# Meeting a Mixed Helix Face: A Nanobody Against a Rotaria ABM Domain

## The site and the starting contacts

The target is an ABM domain-containing protein from Rotaria, and the sequence here may be one domain of it. The binder is a nanobody, numbered sequentially along the chain shown.

Target sequence: MTESDIHYIVDIYIKLESVEKVRAMLLKIVQDSRNQDGCMEYELFENLNDQSNFMFIETWGNEAAFENHSQSDHIQQASLDINSYLAKATDIKRYKYLKIPSKQLNTRNKSRFCTLF

Starting nanobody sequence: QVQLVESGGGLVQAGDSLTLSCAASGRTFSNYRMGWFRQHPGKEREFVASISRRGGKTYYADSVKGRFTISRDDVKNMVYLQMNSLKPEDTAVYYCAALEIDVSPDRYSLHIYWGQGTQVTVSS

This is the structural model for those sequences.
């Protein structure tokens, strides 16, 4: 069985009048989520061109880890807390990492263990 | 899917108590986080209280902490909101809510099922 890290881009859109209030709520989600099993990366960003838009970048060791995260008590409660401040639907996209190929194909041992499986 | 029907609203005086009930139809009731929201005239719905799928954890908005208590009965498929020490500011339409998070390999979706609401009016 091959496992690979899974990367999520989560875009959240907040009503402009509520952005300051919601920012603190989103930062708390980062704090609480980084301690969860299988979390490799959990970061929050503001869109410099759209003040309503926040983005999480998340990396999870496998799909089960992300599923457990999404069903966790703090995420379900945060979803309820933030619901009335959403300007539009949350967007989530899943990505795999694309490794830059080696020009020398005979660099085998380390590259082979680092490939996506 | 789940259908939710609230009951128990009415007109009361400040300081009174009132219990709201929410009947859920469906065999998967125990799989939902359940909650109560309220909507003041001219405003958007706001969070009031929630209870975890097995009833182990409860959450309250700051404005109702210590006065309101949420509970659930998974045998009867009921959610309750006990409201004590009611204030005129508690006047609102109260909605029962069920939260479903669907995580599939190619999508993540969050859906809140809403009841039709029950009016609570607290006179001074």
């Amino acid at each position: 069985m091959t496992e690979s890290d899974i990367h999520y881009i989560v875009d959240i859109y907040i009503k402009l009048e509520s952005v300051e209030k919601v920012r603190a709520m989103l930062l708390k989600i980062v704090q609480d989520s980084r301690n969860q099993d299988g979390c490799m990366e959990y970061e929050l960003f503001e869109n410099l061109n759209d003040q309503s838009n926040f983005m999480f970048i998340e990396t999870w060791g496998n799909e089960a880890a992300f599923e457990n995260h999404s069903q966790s008590d703090h995420i379900q409660q945060a979803s309820l807390d933030i619901n009335s401040y959403l300007a539009k639907a949350t967007d989530i996209k899943r990505y795999k990492y694309l490794k830059i190929p080696s020009k020398q194909l005979n660099t085998r041992n380390k590259s082979r263990f680092c490939t996506l499986f | 899917q789940v259908q939710l029907v609230e009951s128990g609203g009415g007109l009361v005086q400040a300081g009174d108590s009132l219990t709201l009930s929410c009947a859920a139809s469906g065999r998967t009731f125990s799989n939902y986080r359940m909650g109560w929201f309220r909507q003041h005239p001219g405003k958007e719905r706001e969070f009031v209280a929630s209870i975890s799928r097995r009833g182990g954890k409860t959450y309250y908005a700051d404005s109702v902490k210590g006065r309101f208590t949420i509970s659930r009965d998974d045998v009867k498929n009921m959610v309750y909101l006990q409201m004590n020490s009611l204030k005129p500011e508690d006047t609102a339409v109260y909605y029962c809510a069920a939260l479903e998070i669907d995580v599939s390999p190619d999508r993540y979706s969050l859906h809140i099922y809403w009841g039709q609401g029950t009016q609570v009016t607290v006179s001074s």

The chemical problem is a surface of mixed character. A target helical stretch presents Asp73, Gln76, Gln77, Leu80 and Asn83, so acid, amide and greasy groups sit side by side. Next to it lie Phe66, Glu67 and Ser70, and beyond them the strand residues Ile92 and Arg94. A binder has to cover the greasy patches without leaving the polar groups unanswered.

The starting nanobody spreads the work across its loops. In CDR1, Arg33 forms a salt bridge with target Asp73 and hydrogen bonds to Gln76 and Gln77. In CDR2, Ser50 and Tyr59 hydrogen bond to Gln77 and Asp73. In CDR3, Leu99, Ile101, Val103, Tyr108 and Ile112 supply most of the nonpolar contact, while framework Phe37 and Phe47 reach Leu80.

Everything below, structures and outcomes alike, is computed by a structure prediction model, and none of it has been checked at the bench. Whether any of these designs really binds is unknown. Each design is compared with its parent, the best design up to that point.

## The edges: CDR2 and the two ends of the CDR3 contact

The first design makes the swap Lys57→Ser in CDR2. Effect: predicted to be unfavorable for binding, so the parent stays. Lys57 makes only a glancing contact with target Asp73. With serine, the model settles on no reliable placement, so there are no new contacts to read. A fair inference is that losing a positive charge near an acid costs something, even where the contact is slight.

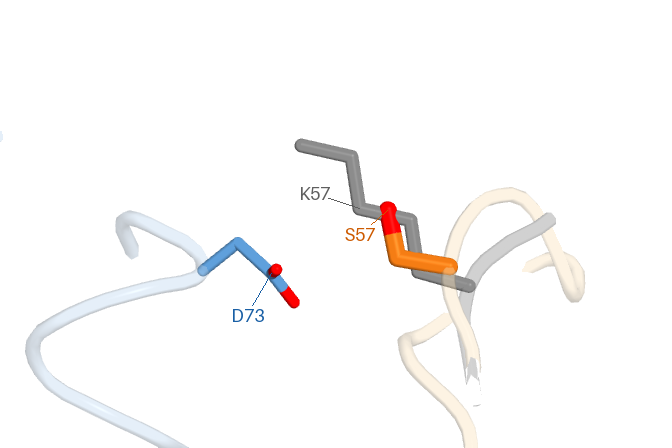
Close-up of Lys57→Ser near target Asp73, with the old side chain gray, the new one orange and the target blue. Only one of the repeated predictions is pictured each time, with dashes for its possible hydrogen bonds; the text goes by what most predictions agree on, which may be fewer bonds.

The next design takes Ile112→Val, late in CDR3. If this swap is made, binding to the target is likely to be poorer, by the model's estimate, and the parent is kept. Ile112 rests against target Asn83. Valine is also nonpolar, only slightly smaller, and its placement is uncertain. The contacts do not explain the drop.

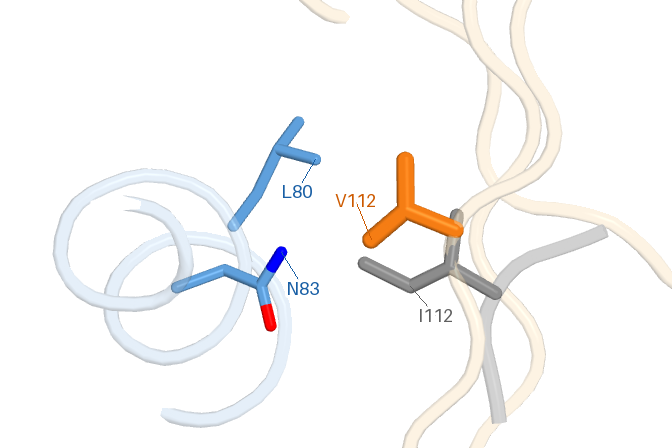
Close-up of Ile112→Val beside target Leu80 and Asn83.

Pro105→Arg comes next, at the CDR3 position facing the target's strand. The swap appears to compromise predicted binding severely, and it is not carried forward. In the parent, the backbone of Pro105 hydrogen bonds to target Arg94. The arginine version has no dependable placement, so the fate of that bond is unknown. The likely reason is the loss of proline's compact, rigid ring to a long, flexible, charged chain.

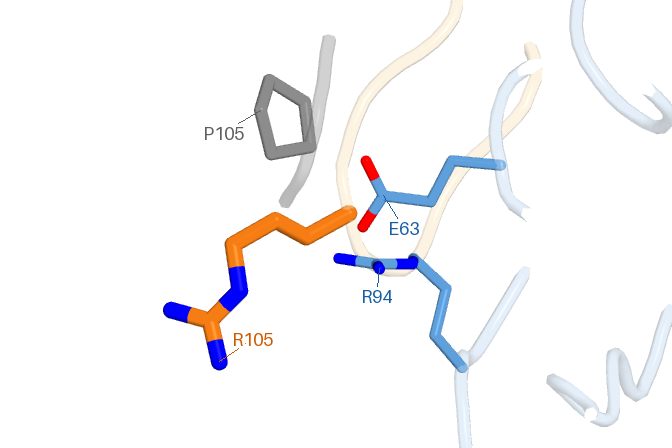
Close-up of Pro105→Arg, laid onto the earlier design's pose, with target Glu63 and Arg94.

The following design pairs Arg54→Ser in CDR2 with His111→Asn in CDR3. Should both swaps be made, recognition of the target is predicted to improve, and this design becomes the parent. Neither old residue holds a steady contact with the target, and neither new one does. The contacts therefore offer no explanation, and the pair cannot be divided into a helpful and an idle half.

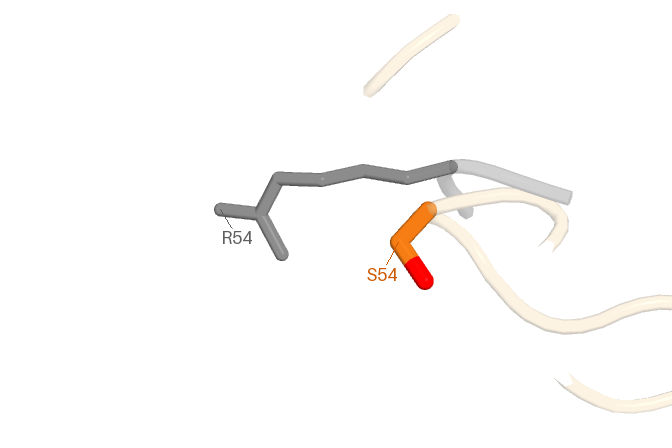
Close-up of Arg54→Ser, with no target residue close enough to be drawn.

## The helix face and the Arg94 strand

The next design combines Arg33→Tyr/Tyr108→Met/Ile112→Val. Effect: predicted to be favorable for binding, and all three swaps carry forward. Arg33 gives up its salt bridge with target Asp73. Tyr33 instead lies against Asp73, Gln76, Gln77 and Leu80 and keeps a hydrogen bond to Gln77. Met108 extends a contact with Ile92 alone to Tyr8, Phe66, Ile92 and Arg94, while Val112 touches Leu80 as well as Asn83. Framework Glu44 trades a salt bridge with target Lys15 for one with Lys21 and gains a hydrogen bond to Tyr85.

The plausible reading is that broader contact repays the lost charge pair. The gain belongs to the trio, though. Ile112→Val did poorly alone in the starting design, so its value may depend on its surroundings, or the other swaps may outweigh it.

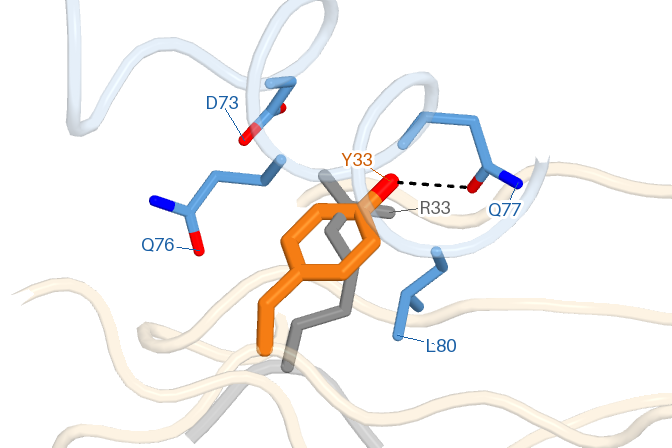
Close-up of Arg33→Tyr with target Asp73, Gln76, Gln77 and Leu80.

Arg53→Tyr/Pro105→Leu is tried on this new parent. If the pair is made, binding to the target is likely to be much poorer, according to the prediction, and the parent stands. Arg53 hydrogen bonds to target Gln71 and lies along it; Pro105 rests against Arg94. Neither replacement can be placed with confidence. Losing proline's rigid shape may again matter, but the loss of Arg53 could be equally to blame.

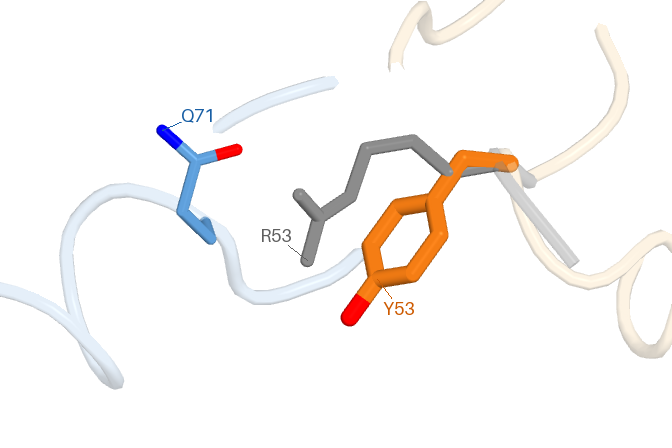
Close-up of Arg53→Tyr near target Gln71.

Another design joins Ser50→Arg/Ile101→Val/Pro105→Ile. Together these swaps appear to compromise predicted binding badly, and none is kept. The binder shifts on the target. Arg50 finds a salt bridge with target Asp81 and touches Leu80, Val101 reaches Gln76, Ser79 and Leu80, and Ile105 still rests against Arg94. Yet Tyr33 loses its hydrogen bond to Gln77 and Phe37 leaves Leu80.

New contacts, even a salt bridge, do not guarantee a better prediction. One inference is that bulky Arg50 does not fit where small Ser50 hydrogen bonds to Gln77, but the trio does not isolate it.

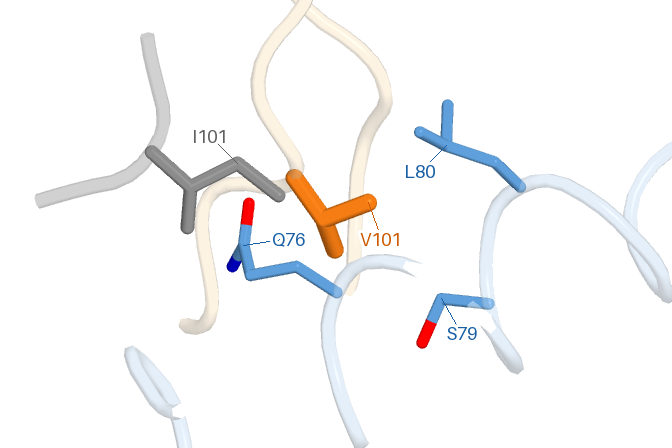
Close-up of Ile101→Val, with the old binder laid onto the new pose, beside target Gln76, Ser79 and Leu80.

Lys57→His/Pro105→Asp follows. Should both be made, recognition of the target is predicted to deteriorate sharply, and the parent is retained. His57 lies more firmly against target Asp73 than lysine did. Asp105 only grazes Ile92 and Arg94, although its charge is opposite to arginine's. The binder moves again, and Glu44 loses both Lys21 and Tyr85. Opposite charge at position 105 evidently does not secure a good contact here, and the loss of proline's shape remains a possible cause.

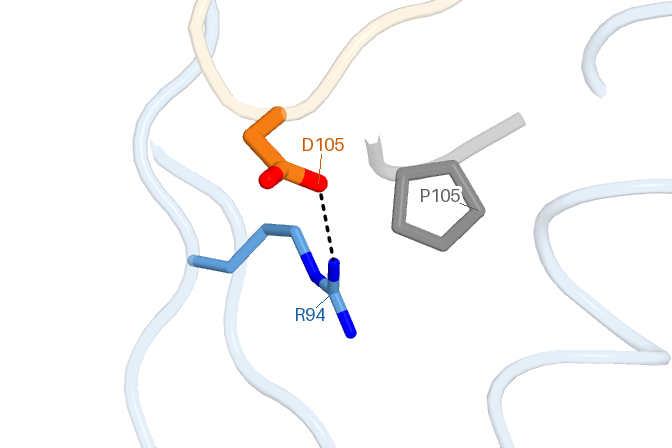
Close-up of Pro105→Asp, with the old binder laid onto the new pose, near target Arg94.

## Position 33 against the helix

Tyr33→Thr is tested alone. Effect: predicted to be unfavorable for binding, and tyrosine stays in the parent. Thr33 keeps contact with target Gln76 and hydrogen bonds to it, but no longer reaches Asp73, Gln77 or Leu80. Lys57 and Tyr59 pick up contacts with Asp73 and Gln77, while Glu44 loses Lys21 and Tyr85. The likely reason is size: threonine has a hydroxyl, but no ring to cover the helix.

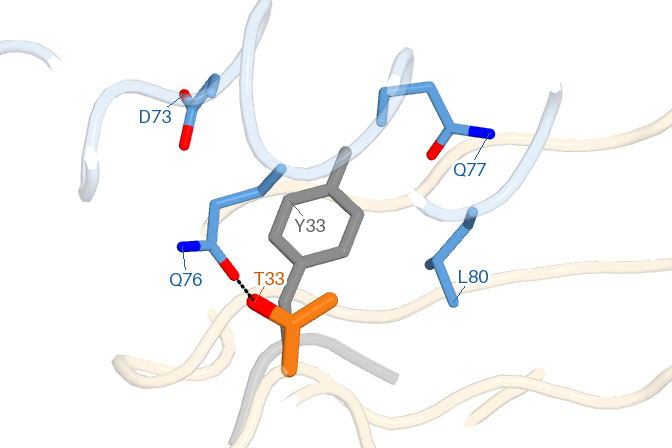
Close-up of Tyr33→Thr with target Asp73, Gln76, Gln77 and Leu80.

The next design pairs Tyr33→Trp with Ile101→Ala. If both are made, binding to the target is likely to be far poorer, in the model's view, and neither is adopted. Tryptophan keeps an aromatic ring but is bulkier and lacks tyrosine's hydroxyl. Alanine shortens a side chain that only skims Ser70, Gln71, Ile75, Gln76 and Ser79. The model gives no trustworthy arrangement for either, so the blame cannot be divided.

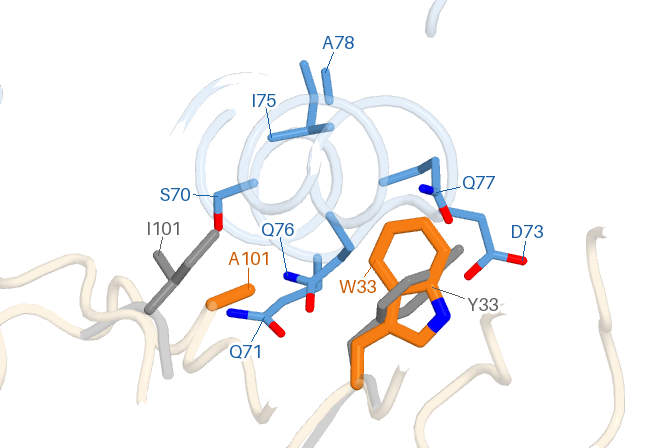
Close-up of Tyr33→Trp/Ile101→Ala, laid onto the earlier design's pose, with target Ser70, Gln71, Asp73, Ile75, Gln76, Gln77 and Ala78.

Tyr33→Leu/Leu99→Asp comes next. The pair appears to compromise predicted binding heavily, leaving the parent unchanged. Leu99 lies against target Gln76, Ser79 and Leu80, and no reliable contacts replace those of either residue. Putting a charged aspartate against greasy Leu80 is a probable source of trouble, though Leu33 also removes tyrosine's ring and hydroxyl.

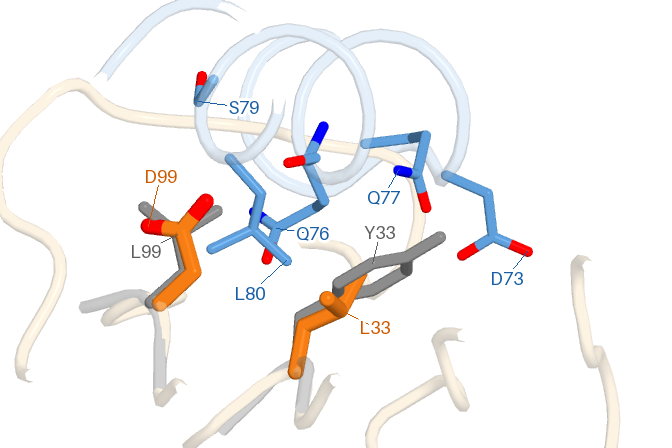
Close-up of Tyr33→Leu/Leu99→Asp, laid onto the earlier design's pose, with target Asp73, Gln76, Gln77, Ser79 and Leu80.

Leucine appears at position 33 again in Tyr33→Leu/Val112→Tyr. Should this pair be made, recognition of the target is predicted to deteriorate greatly, and the parent holds. Val112 sits against target Leu80 and Asn83, a contact that a much larger tyrosine may not fit. That is only an inference: the new placement is unresolved, and Leu33 could account for the loss.

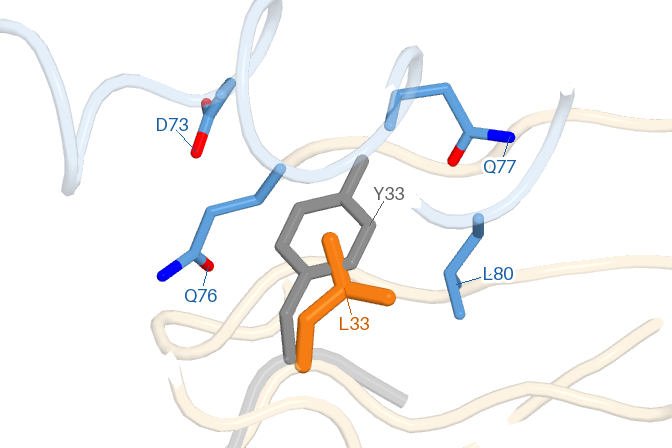
Close-up of Tyr33→Leu with target Asp73, Gln76, Gln77 and Leu80.

## The CDR3 core: residues 110 and 99

Leu110→Ile exchanges one nonpolar side chain for another of the same size but different shape. Effect: predicted to be favorable for binding, and isoleucine enters the parent. Leu110 merely brushes target Ser79, whereas Ile110 rests against Thr90 and Ile92. The probable benefit is added nonpolar contact with Ile92.

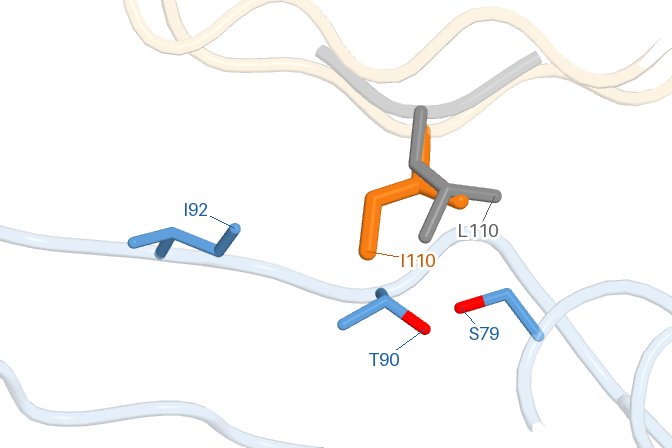
Close-up of Leu110→Ile with target Ser79, Thr90 and Ile92.

Leu99→Val trims a CDR3 side chain facing the helix. If it is made, binding to the target is likely to be better, on the model's estimate, and valine is carried forward. Yet the visible contacts shrink: Val99 keeps target Leu80 but gives up Gln76 and Ser79, and Val112 loses Leu80. These contacts do not explain the gain. They show only that the smaller residue still meets Leu80 with a nonpolar surface.

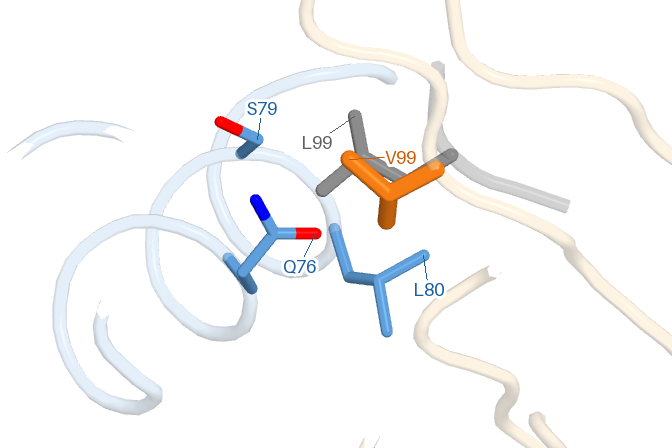
Close-up of Leu99→Val with target Gln76, Ser79 and Leu80.

## The CDR1 and CDR2 contacts around Asp73

Tyr33→Met is made alone. The swap appears to compromise predicted binding strongly, so Tyr33 remains. Met33 still lies against target Gln76, Gln77 and Leu80, but loses Asp73 and the hydrogen bond to Gln77. The binder shifts, and Tyr59 loses its own hydrogen bond to Asp73. Methionine is flexible and nonpolar, so the likely shortfall is tyrosine's combination of flat ring and polar hydroxyl.

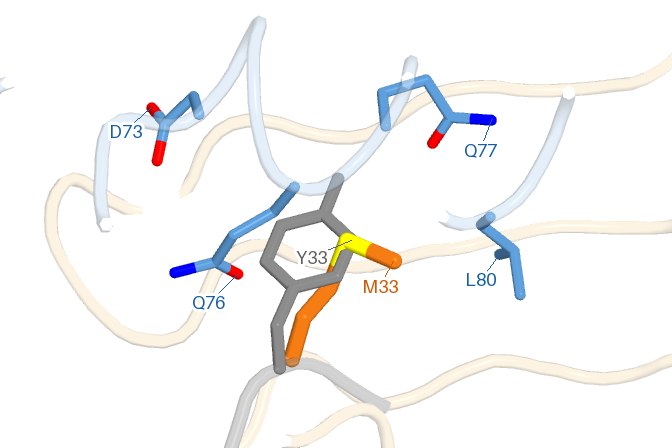
Close-up of Tyr33→Met with target Asp73, Gln76, Gln77 and Leu80.

Ser52→Leu/Pro105→Glu alters CDR2 and CDR3 together. Should both be made, recognition of the target is predicted to deteriorate markedly, and the parent is kept. Ser52 just grazes target Asp73, while Pro105 rests against Arg94. Neither new residue has a believable placement. A greasy leucine near an acid is a poor chemical match, and glutamate lacks proline's rigidity; the result does not say which matters more.

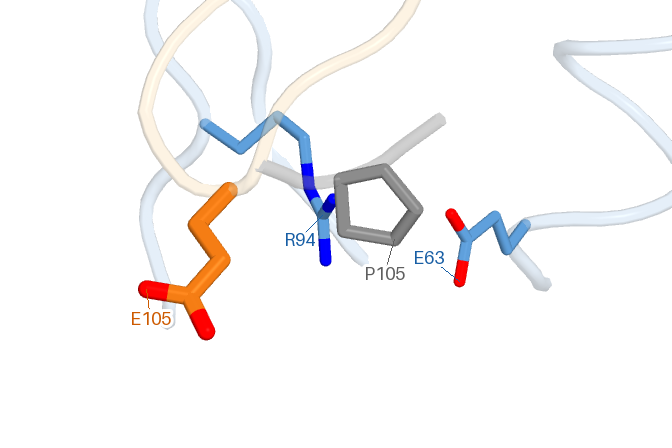
Close-up of Pro105→Glu with target Glu63 and Arg94.

The best design overall is therefore the parent that took up Leu99→Val. It is predicted to be far better than the starting nanobody, with a confidently modelled interface.

Final nanobody sequence: QVQLVESGGGLVQAGDSLTLSCAASGRTFSNYYMGWFRQHPGKEREFVASISRSGGKTYYADSVKGRFTISRDDVKNMVYLQMNSLKPEDTAVYYCAAVEIDVSPDRMSINVYWGQGTQVTVSS

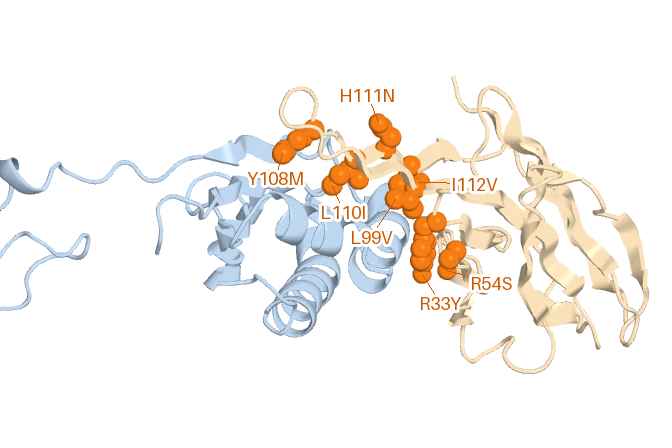
The whole final complex, target pale blue and binder pale orange, with side chains that differ from the start as orange spheres.

## What this target wants from a binder

The predictions favor a broad, mostly uncharged contact with the target helix, framed by a few well-placed polar groups. Position 33 is the clearest case. Tyrosine covers Asp73, Gln76, Gln77 and Leu80 and hydrogen bonds to Gln77. Threonine and methionine each fall short alone; tryptophan and leucine do so only in pairs, so their verdicts are less certain.

In CDR3, the predictions favor compact nonpolar side chains: valine at 99 against Leu80, and isoleucine at 110 against Thr90 and Ile92. Met108 and Val112 belong to a successful trio, but their separate merits are unproven. Keep Pro105. Arginine fails there alone, and leucine, isoleucine, aspartate and glutamate all sit in failing combinations, so neither charge nor greasiness has rescued the position.

In CDR2, it is prudent to keep Ser50 and Tyr59 for their hydrogen bonds to Gln77 and Asp73, Arg53 for Gln71, and Lys57 near Asp73. The evidence for Ser50 and Arg53 comes only from combined swaps, and Tyr59 was never varied. Avoid placing a charge against Leu80, shrinking residue 33, or trusting a new salt bridge that comes with a shifted binder.